# Side-chain choices in a minibinder for a cupin domain

The target is a bacterial Cupin type-2 domain-containing protein.

Target sequence: MFKRDIPPTAAIPRLASAAALALVAAWTVATADQGPAFIHEPDSPELEWGPCPDFMPDGCRLAVLQGDPAQPNADVFFLLPGNSTAPHHWHTSAERMVLVSGEMQVDYDDQDPVVLRPGTYAYGPARLAHTTHCTSDEDCILFIAFEEPVDAHASHDD

Starting binder: QGRPMTPEEVEEAEKKKEYYKKKVEAYKAAGGGDEDEYMYYWREYLYYFYLLKKNENLVKDDAAQ

Structure prediction before any mutation:
Amino acid sequence: MFKRDIPPTAAIPRLASAAALALVAAWTVATADQGPAFIHEPDSPELEWGPCPDFMPDGCRLAVLQGDPAQPNADVFFLLPGNSTAPHHWHTSAERMVLVSGEMQVDYDDQDPVVLRPGTYAYGPARLAHTTHCTSDEDCILFIAFEEPVDAHASHDD
Amino acid sequence: QGRPMTPEEVEEAEKKKEYYKKKVEAYKAAGGGDEDEYMYYWREYLYYFYLLKKNENLVKDDAAQ
Repeated sequence: MFKRDIPPTAAIPRLASAAALALVAAWTVATADQGPAFIHEPDSPELEWGPCPDFMPDGCRLAVLQGDPAQPNADVFFLLPGNSTAPHHWHTSAERMVLVSGEMQVDYDDQDPVVLRPGTYAYGPARLAHTTHCTSDEDCILFIAFEEPVDAHASHDD
Repeated sequence: QGRPMTPEEVEEAEKKKEYYKKKVEAYKAAGGGDEDEYMYYWREYLYYFYLLKKNENLVKDDAAQ
């Protein structure tokens, strides 16, 4: 069962929905030259590692692999230094993830902790708060495909 | 967008990247602020970081032909 968290007013413009259908149809006709396939190596000097949100530990880095992080469906590498912790936080987006390197433990609220090893897939539901630990001495690199715009919000002490 | 950016597009993207970088740095220097506004600046900075790097790589590949 698929549910949307946004209010009905965000879906109210029926003209926008009709325009979206027209754009999808036009897009289907004109998709032949949408740009080349590409790859990203996680250790490539060609990656541009940018900052993590302010609450993340020192040395945290984030690299956009494709897409616009202010729009749905951006992909990133998230780098968490070895033996460091992303404190308890949540996202407005679901996260589809594969651990690339390191060893990571994620403590999702109201669940037993999960351990990720390289190649492990994880699905983090939207708004499910969690704490993330890079438990290896080496840095953890996590691939994340965001369903909605990229964000992260520290849980407030209460 | 598989084509190289024009020089004008590169200049504009570099200005945007620097603008949003300064906004992110100001938030940190102030010890915090409006979290929604910070998320907006952070996303924009991250986007222009990526856009310029993607273009740099694309230009290198085209120049090899």

All structures and binding outcomes here come from computation rather than experiment.

## Along the second helix

Q: What does Asp61→Arg, near the end of the binder's second helix, do?

A: It is predicted to improve binding and becomes the baseline. Asp61 has no stable contact, whereas arginine forms a salt bridge with target Glu46, and the binder shifts position. Replacing a negative charge with a positive one near this acidic residue may matter more than the bridge itself.

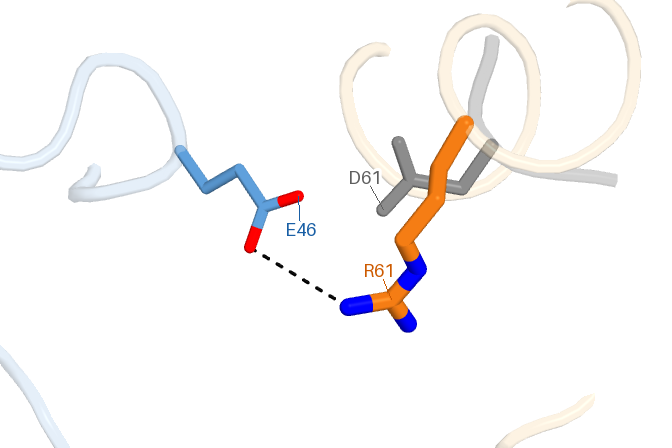
Asp61→Arg beside target Glu46, with the old binder overlaid on the new pose, the old side chain gray, the new one orange and the target blue. In every panel, a dashed line is a polar contact in that particular model; the text goes by what most predictions agree on, which may be fewer bonds.

Q: How does Tyr47→Leu, midway along that helix, fare?

A: This variant ranks better and is carried forward. Leucine keeps tyrosine's packing against target Arg4 and Pro69 and adds Asp68, while binder Tyr27, Tyr38 and Lys53 gain contacts. A smaller aliphatic side chain may let the helix settle more comfortably.

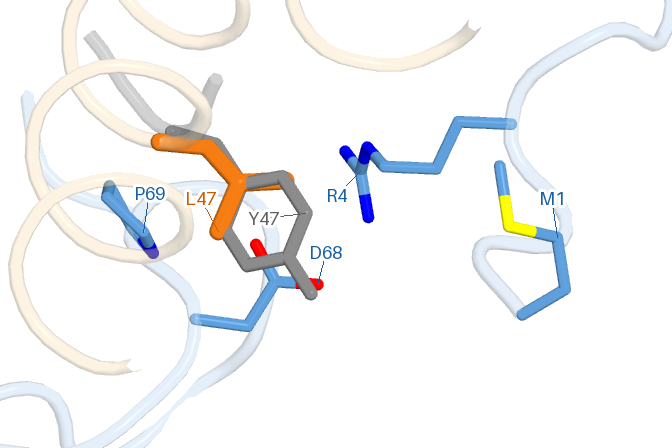
Tyr47→Leu with target Arg4, Asp68 and Pro69.

Q: What follows from Lys53→Arg, farther along the helix?

A: It ranks far worse, so lysine stays. Lysine hydrogen-bonds to the backbone of target Pro45 and lies against target Glu46, Leu47 and Glu48. Arginine moves that bond to Glu46 and loses target Leu47, while binder Met39 and Phe49 also lose contacts. With charge unchanged, the bulkier tip is the likely problem.

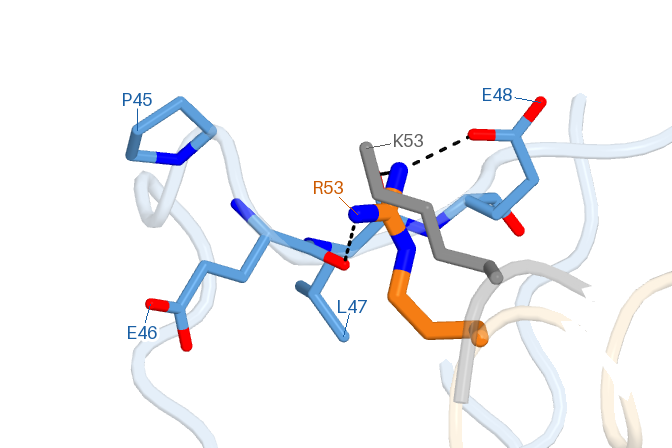
Lys53→Arg with target Pro45, Glu46, Leu47 and Glu48.

Q: Where does Glu44→Leu, in the same helix, rank?

A: About level with the baseline, and it is not kept. Glutamate's salt bridge with target Arg4 gives way to a glancing contact with Ala70, suggesting that the bridge contributes little.

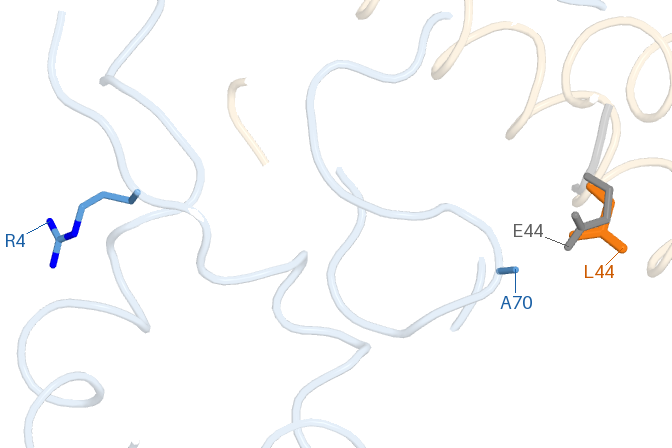
Glu44→Leu with target Arg4 and Ala70.

Q: What happens with Phe49→His in the middle of the helix?

A: Predicted binding hardly changes, and the baseline stands. Phenylalanine rests against target Glu48, Gly50 and Pro51. Histidine contacts only Glu48 but hydrogen-bonds to it, perhaps offsetting the lost packing.

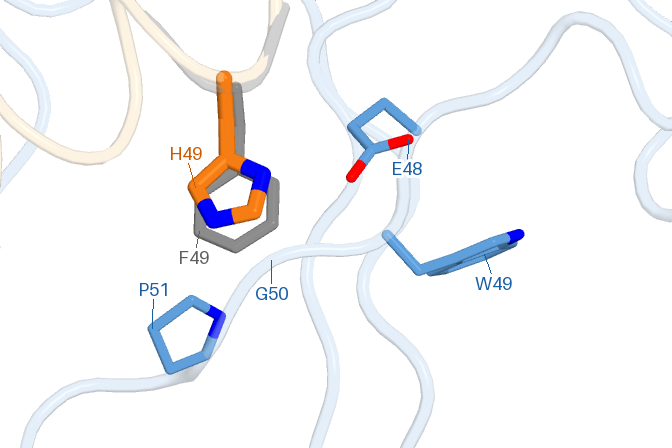
Phe49→His with target Glu48, Gly50 and Pro51.

## The N-terminal loop and the helix face

Q: What is the effect of Arg3→Val in the binder's N-terminal loop?

A: The ranking is much the same, so arginine remains. Neither residue holds a lasting contact with the target, which probably explains the indifference to charge and size.

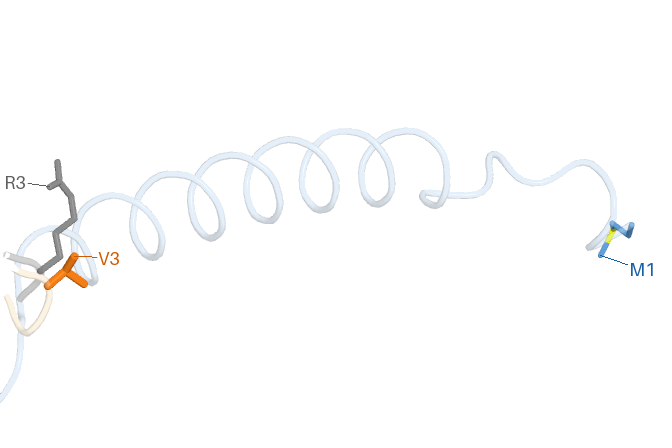
Arg3→Val with target Met1.

Q: How does Tyr38→Lys, early in the second helix, compare?

A: It is predicted to impair binding and is dropped. Tyrosine covers target Pro53 and Asp54 and hydrogen-bonds to the Asp54 backbone. Lysine gains a salt bridge with Asp54 but loses the proline contact and backbone bond, and the binder shifts. Charge pairing apparently cannot replace the ring's fit.

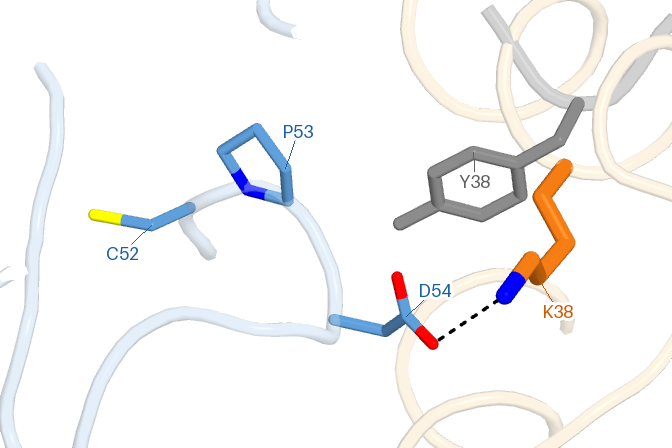
Tyr38→Lys with target Cys52, Pro53 and Asp54.

Q: What about Asn57→Phe, late in that helix?

A: The variant ranks far worse and is set aside. Asparagine sits against target Glu46 and hydrogen-bonds to its backbone, while phenylalanine only grazes it. A large nonpolar ring cannot supply that bond and seems ill suited to this acidic loop.

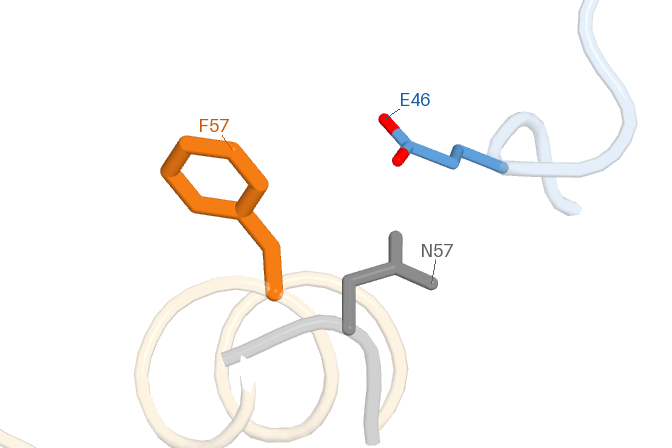
Asn57→Phe with target Glu46.

Q: Back at mid-helix, what does Phe49→Met do?

A: It is predicted to improve binding greatly and becomes the baseline. Methionine retains target Glu48 and Gly50 but leaves Pro51. Elsewhere, binder Tyr50 gains target Leu65, and binder Leu46 loses target Val64 and Pro69. A flexible chain may fit here better than the rings of phenylalanine or histidine, though the contacts do not explain so large a gain.

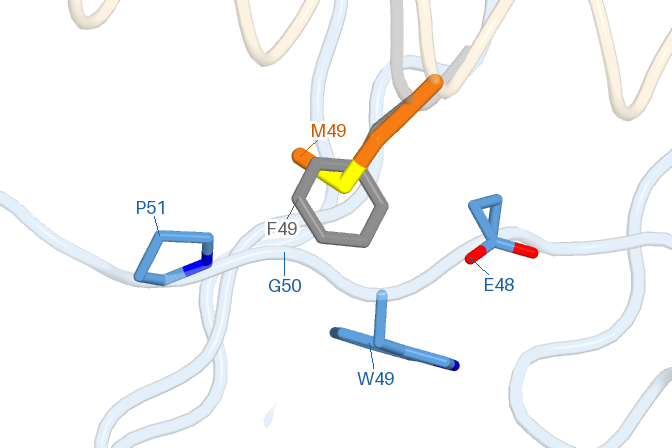
Phe49→Met with target Glu48, Gly50 and Pro51.

## Beside the target's Pro69 loop

Q: With binder Met49 in place, how does Glu44→Leu fare?

A: It ranks about the same, and glutamate stays. In this background either side chain merely brushes target Ala70, so leucine probably finds little surface to bury.

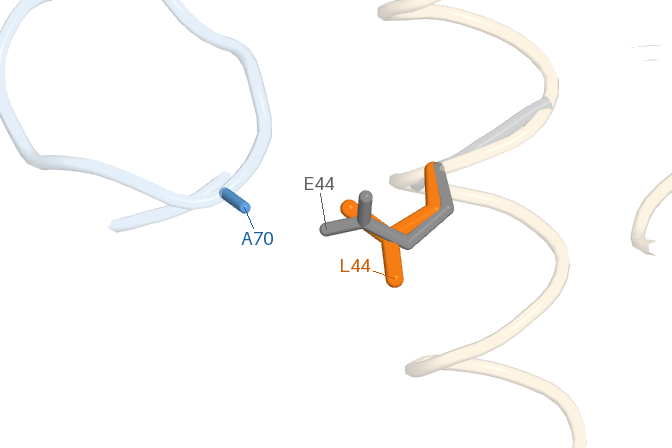
Glu44→Leu with target Ala70.

Q: What comes of Leu47→Val, one turn along the binder helix?

A: Predicted binding holds steady, and leucine is retained. Valine gives up target Asp68 but keeps Pro69. Nonpolar contact with the proline may be all this position needs.

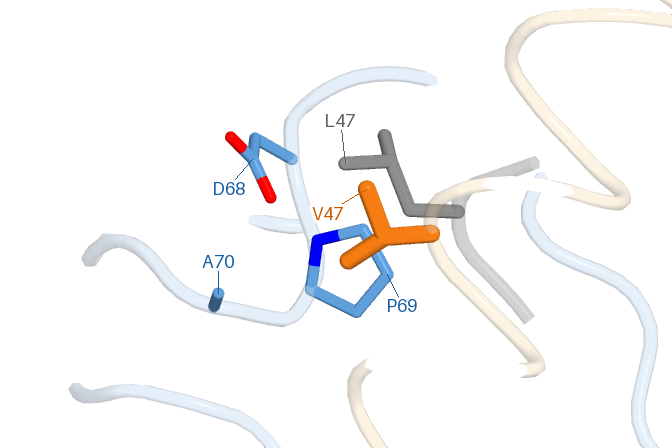
Binder Leu47→Val with target Asp68, Pro69 and Ala70.

## The ends of the binder

Q: What does Gln1→His do at the binder's N-terminus?

A: It leaves the ranking essentially unchanged and is not adopted. A faint contact with target Asp33 becomes a faint one with target Gly35, and neither seems to anchor the loop.

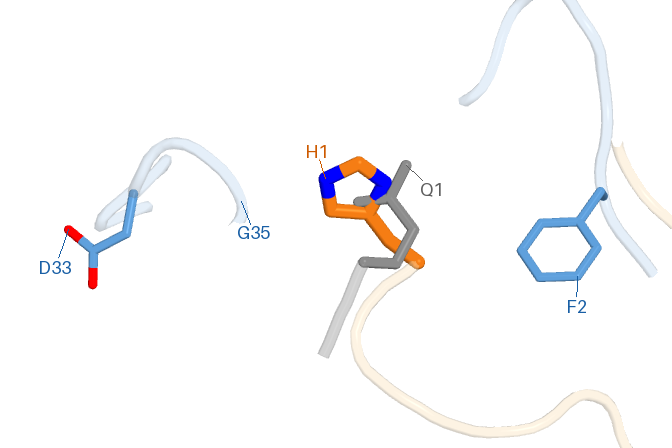
Gln1→His with target Phe2, Asp33 and Gly35.

Q: Near the other end, how does Arg61→Lys compare?

A: The two rank about equally, and arginine stays. Lysine loses the salt bridge to target Glu46 and finds no regular partner. The earlier gain over aspartate therefore seems to reflect the change in charge more than one specific pairing.

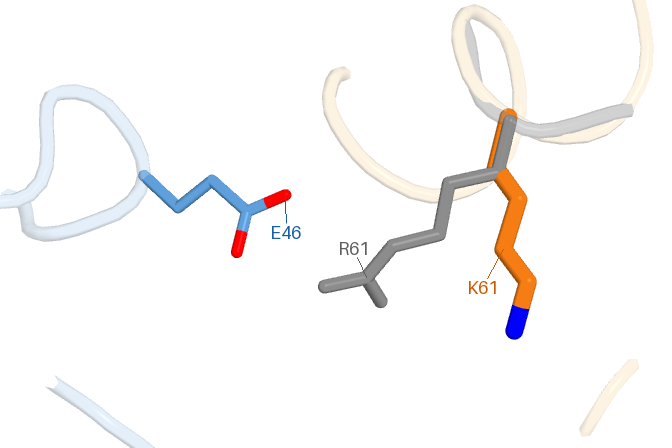
Arg61→Lys with target Glu46.

## Across the target's loops and strand

Q: What is the result of Arg43→Glu in the second helix?

A: It ranks worse and is discarded. Both side chains lie against target Pro69 and Ala70, but only arginine hydrogen-bonds to the Val150 backbone. Losing this donor, and placing a negative charge near target Asp151, could account for the decline.

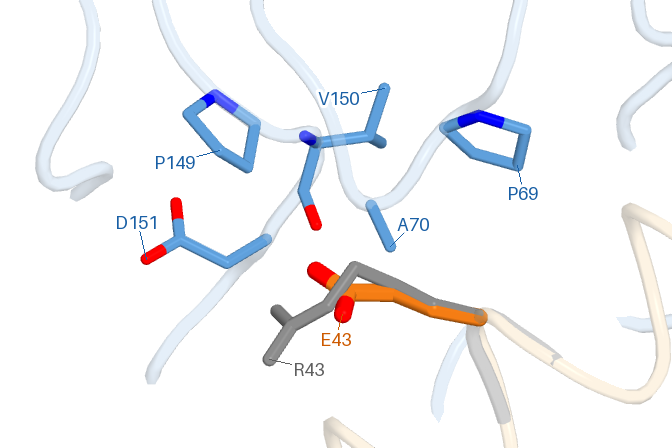
Arg43→Glu with target Pro69, Ala70, Val150 and Asp151.

Q: Where does Lys28→Arg, in the binder's first helix, rank?

A: Roughly alongside the baseline, which is kept. Arginine preserves the packing against target Asp54 and adds a salt bridge. The cost of drawing charged groups away from water may cancel the benefit.

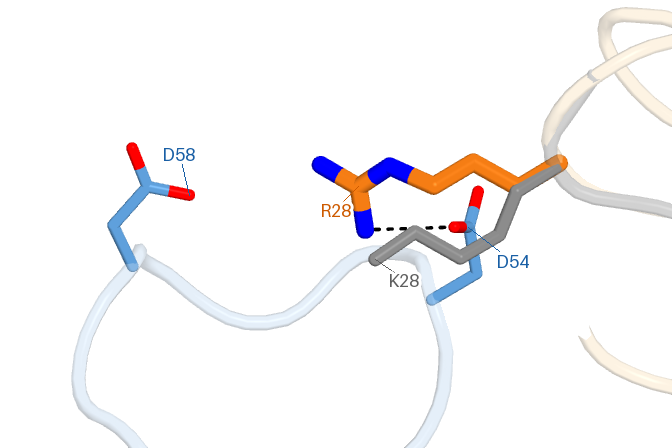
Lys28→Arg with target Asp54 and Asp58, the old binder overlaid on the new pose.

Q: How does Gln1→Tyr, at the start of the binder, fare?

A: No clear change in binding is predicted, so glutamine remains. Tyrosine makes fuller contact with target Asp33, yet does no more for the ranking than histidine, perhaps because the terminus is mobile.

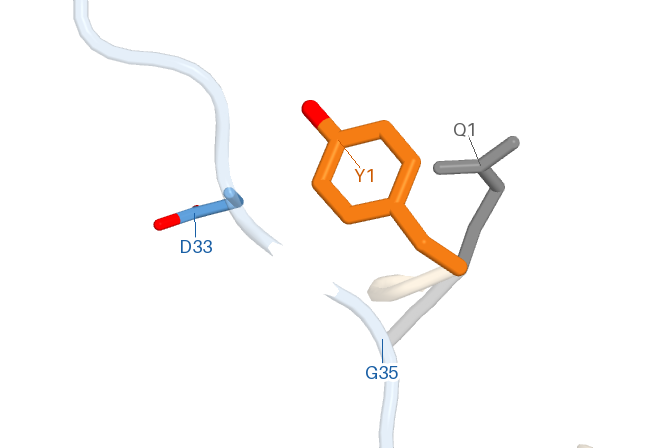
Gln1→Tyr with target Asp33 and Gly35.

Q: What happens with Leu46→Phe, central in the second helix?

A: It is predicted to impair binding severely, and leucine stays. Leucine contacts target Leu62, while phenylalanine also reaches Gly50, Pro51 and Val64. New salt bridges appear elsewhere, but binder Tyr38 loses its packing against target Asp54, and binder Met39 loses target Pro53 and His153. The larger ring may pry the start of the helix away.

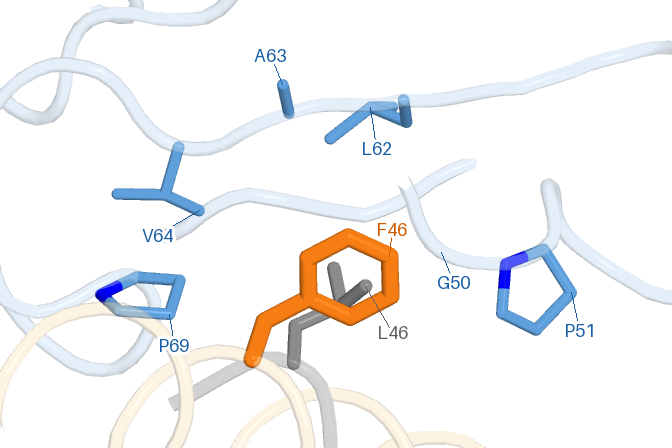
Leu46→Phe with target Gly50, Pro51, Leu62 and Val64.

## The whole interface

The best design carries Tyr47→Leu + Phe49→Met + Asp61→Arg. It ranks far better than the start, and its interface is predicted with confidence.

Final binder: QGRPMTPEEVEEAEKKKEYYKKKVEAYKAAGGGDEDEYMYYWREYLLYMYLLKKNENLVKRDAAQ

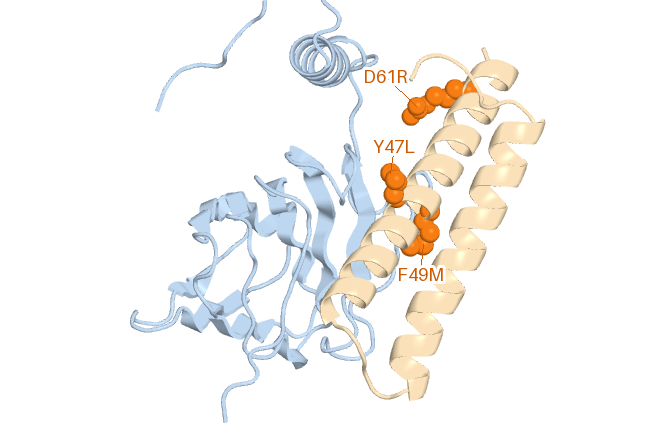
The final complex, with the target pale blue, the binder pale orange and side chains that differ from the start as orange spheres.

The predictions favor a helix with moderately sized nonpolar side chains at its center: binder Leu46 against target Leu62, leucine or valine at 47 against target Pro69, and methionine at 49 over target Glu48 and Gly50. Binder Met39, Trp42, Tyr45 and Tyr50 extend this surface, although no variant tests them.

Around that center, they favor keeping binder Tyr38, Arg43, Lys53 and Asn57, which all hydrogen-bond to the target backbone, and having arginine or lysine rather than aspartate at 61. Binder positions 1, 3, 28 and 44 tolerate the substitutions tried.

They disfavor phenylalanine at binder positions 46 and 57, tyrosine at 47, either tested ring at 49, lysine at 38, glutamate at 43 and arginine at 53. An extra contact or salt bridge is no guarantee of better predicted binding, especially when it costs packing or a backbone hydrogen bond.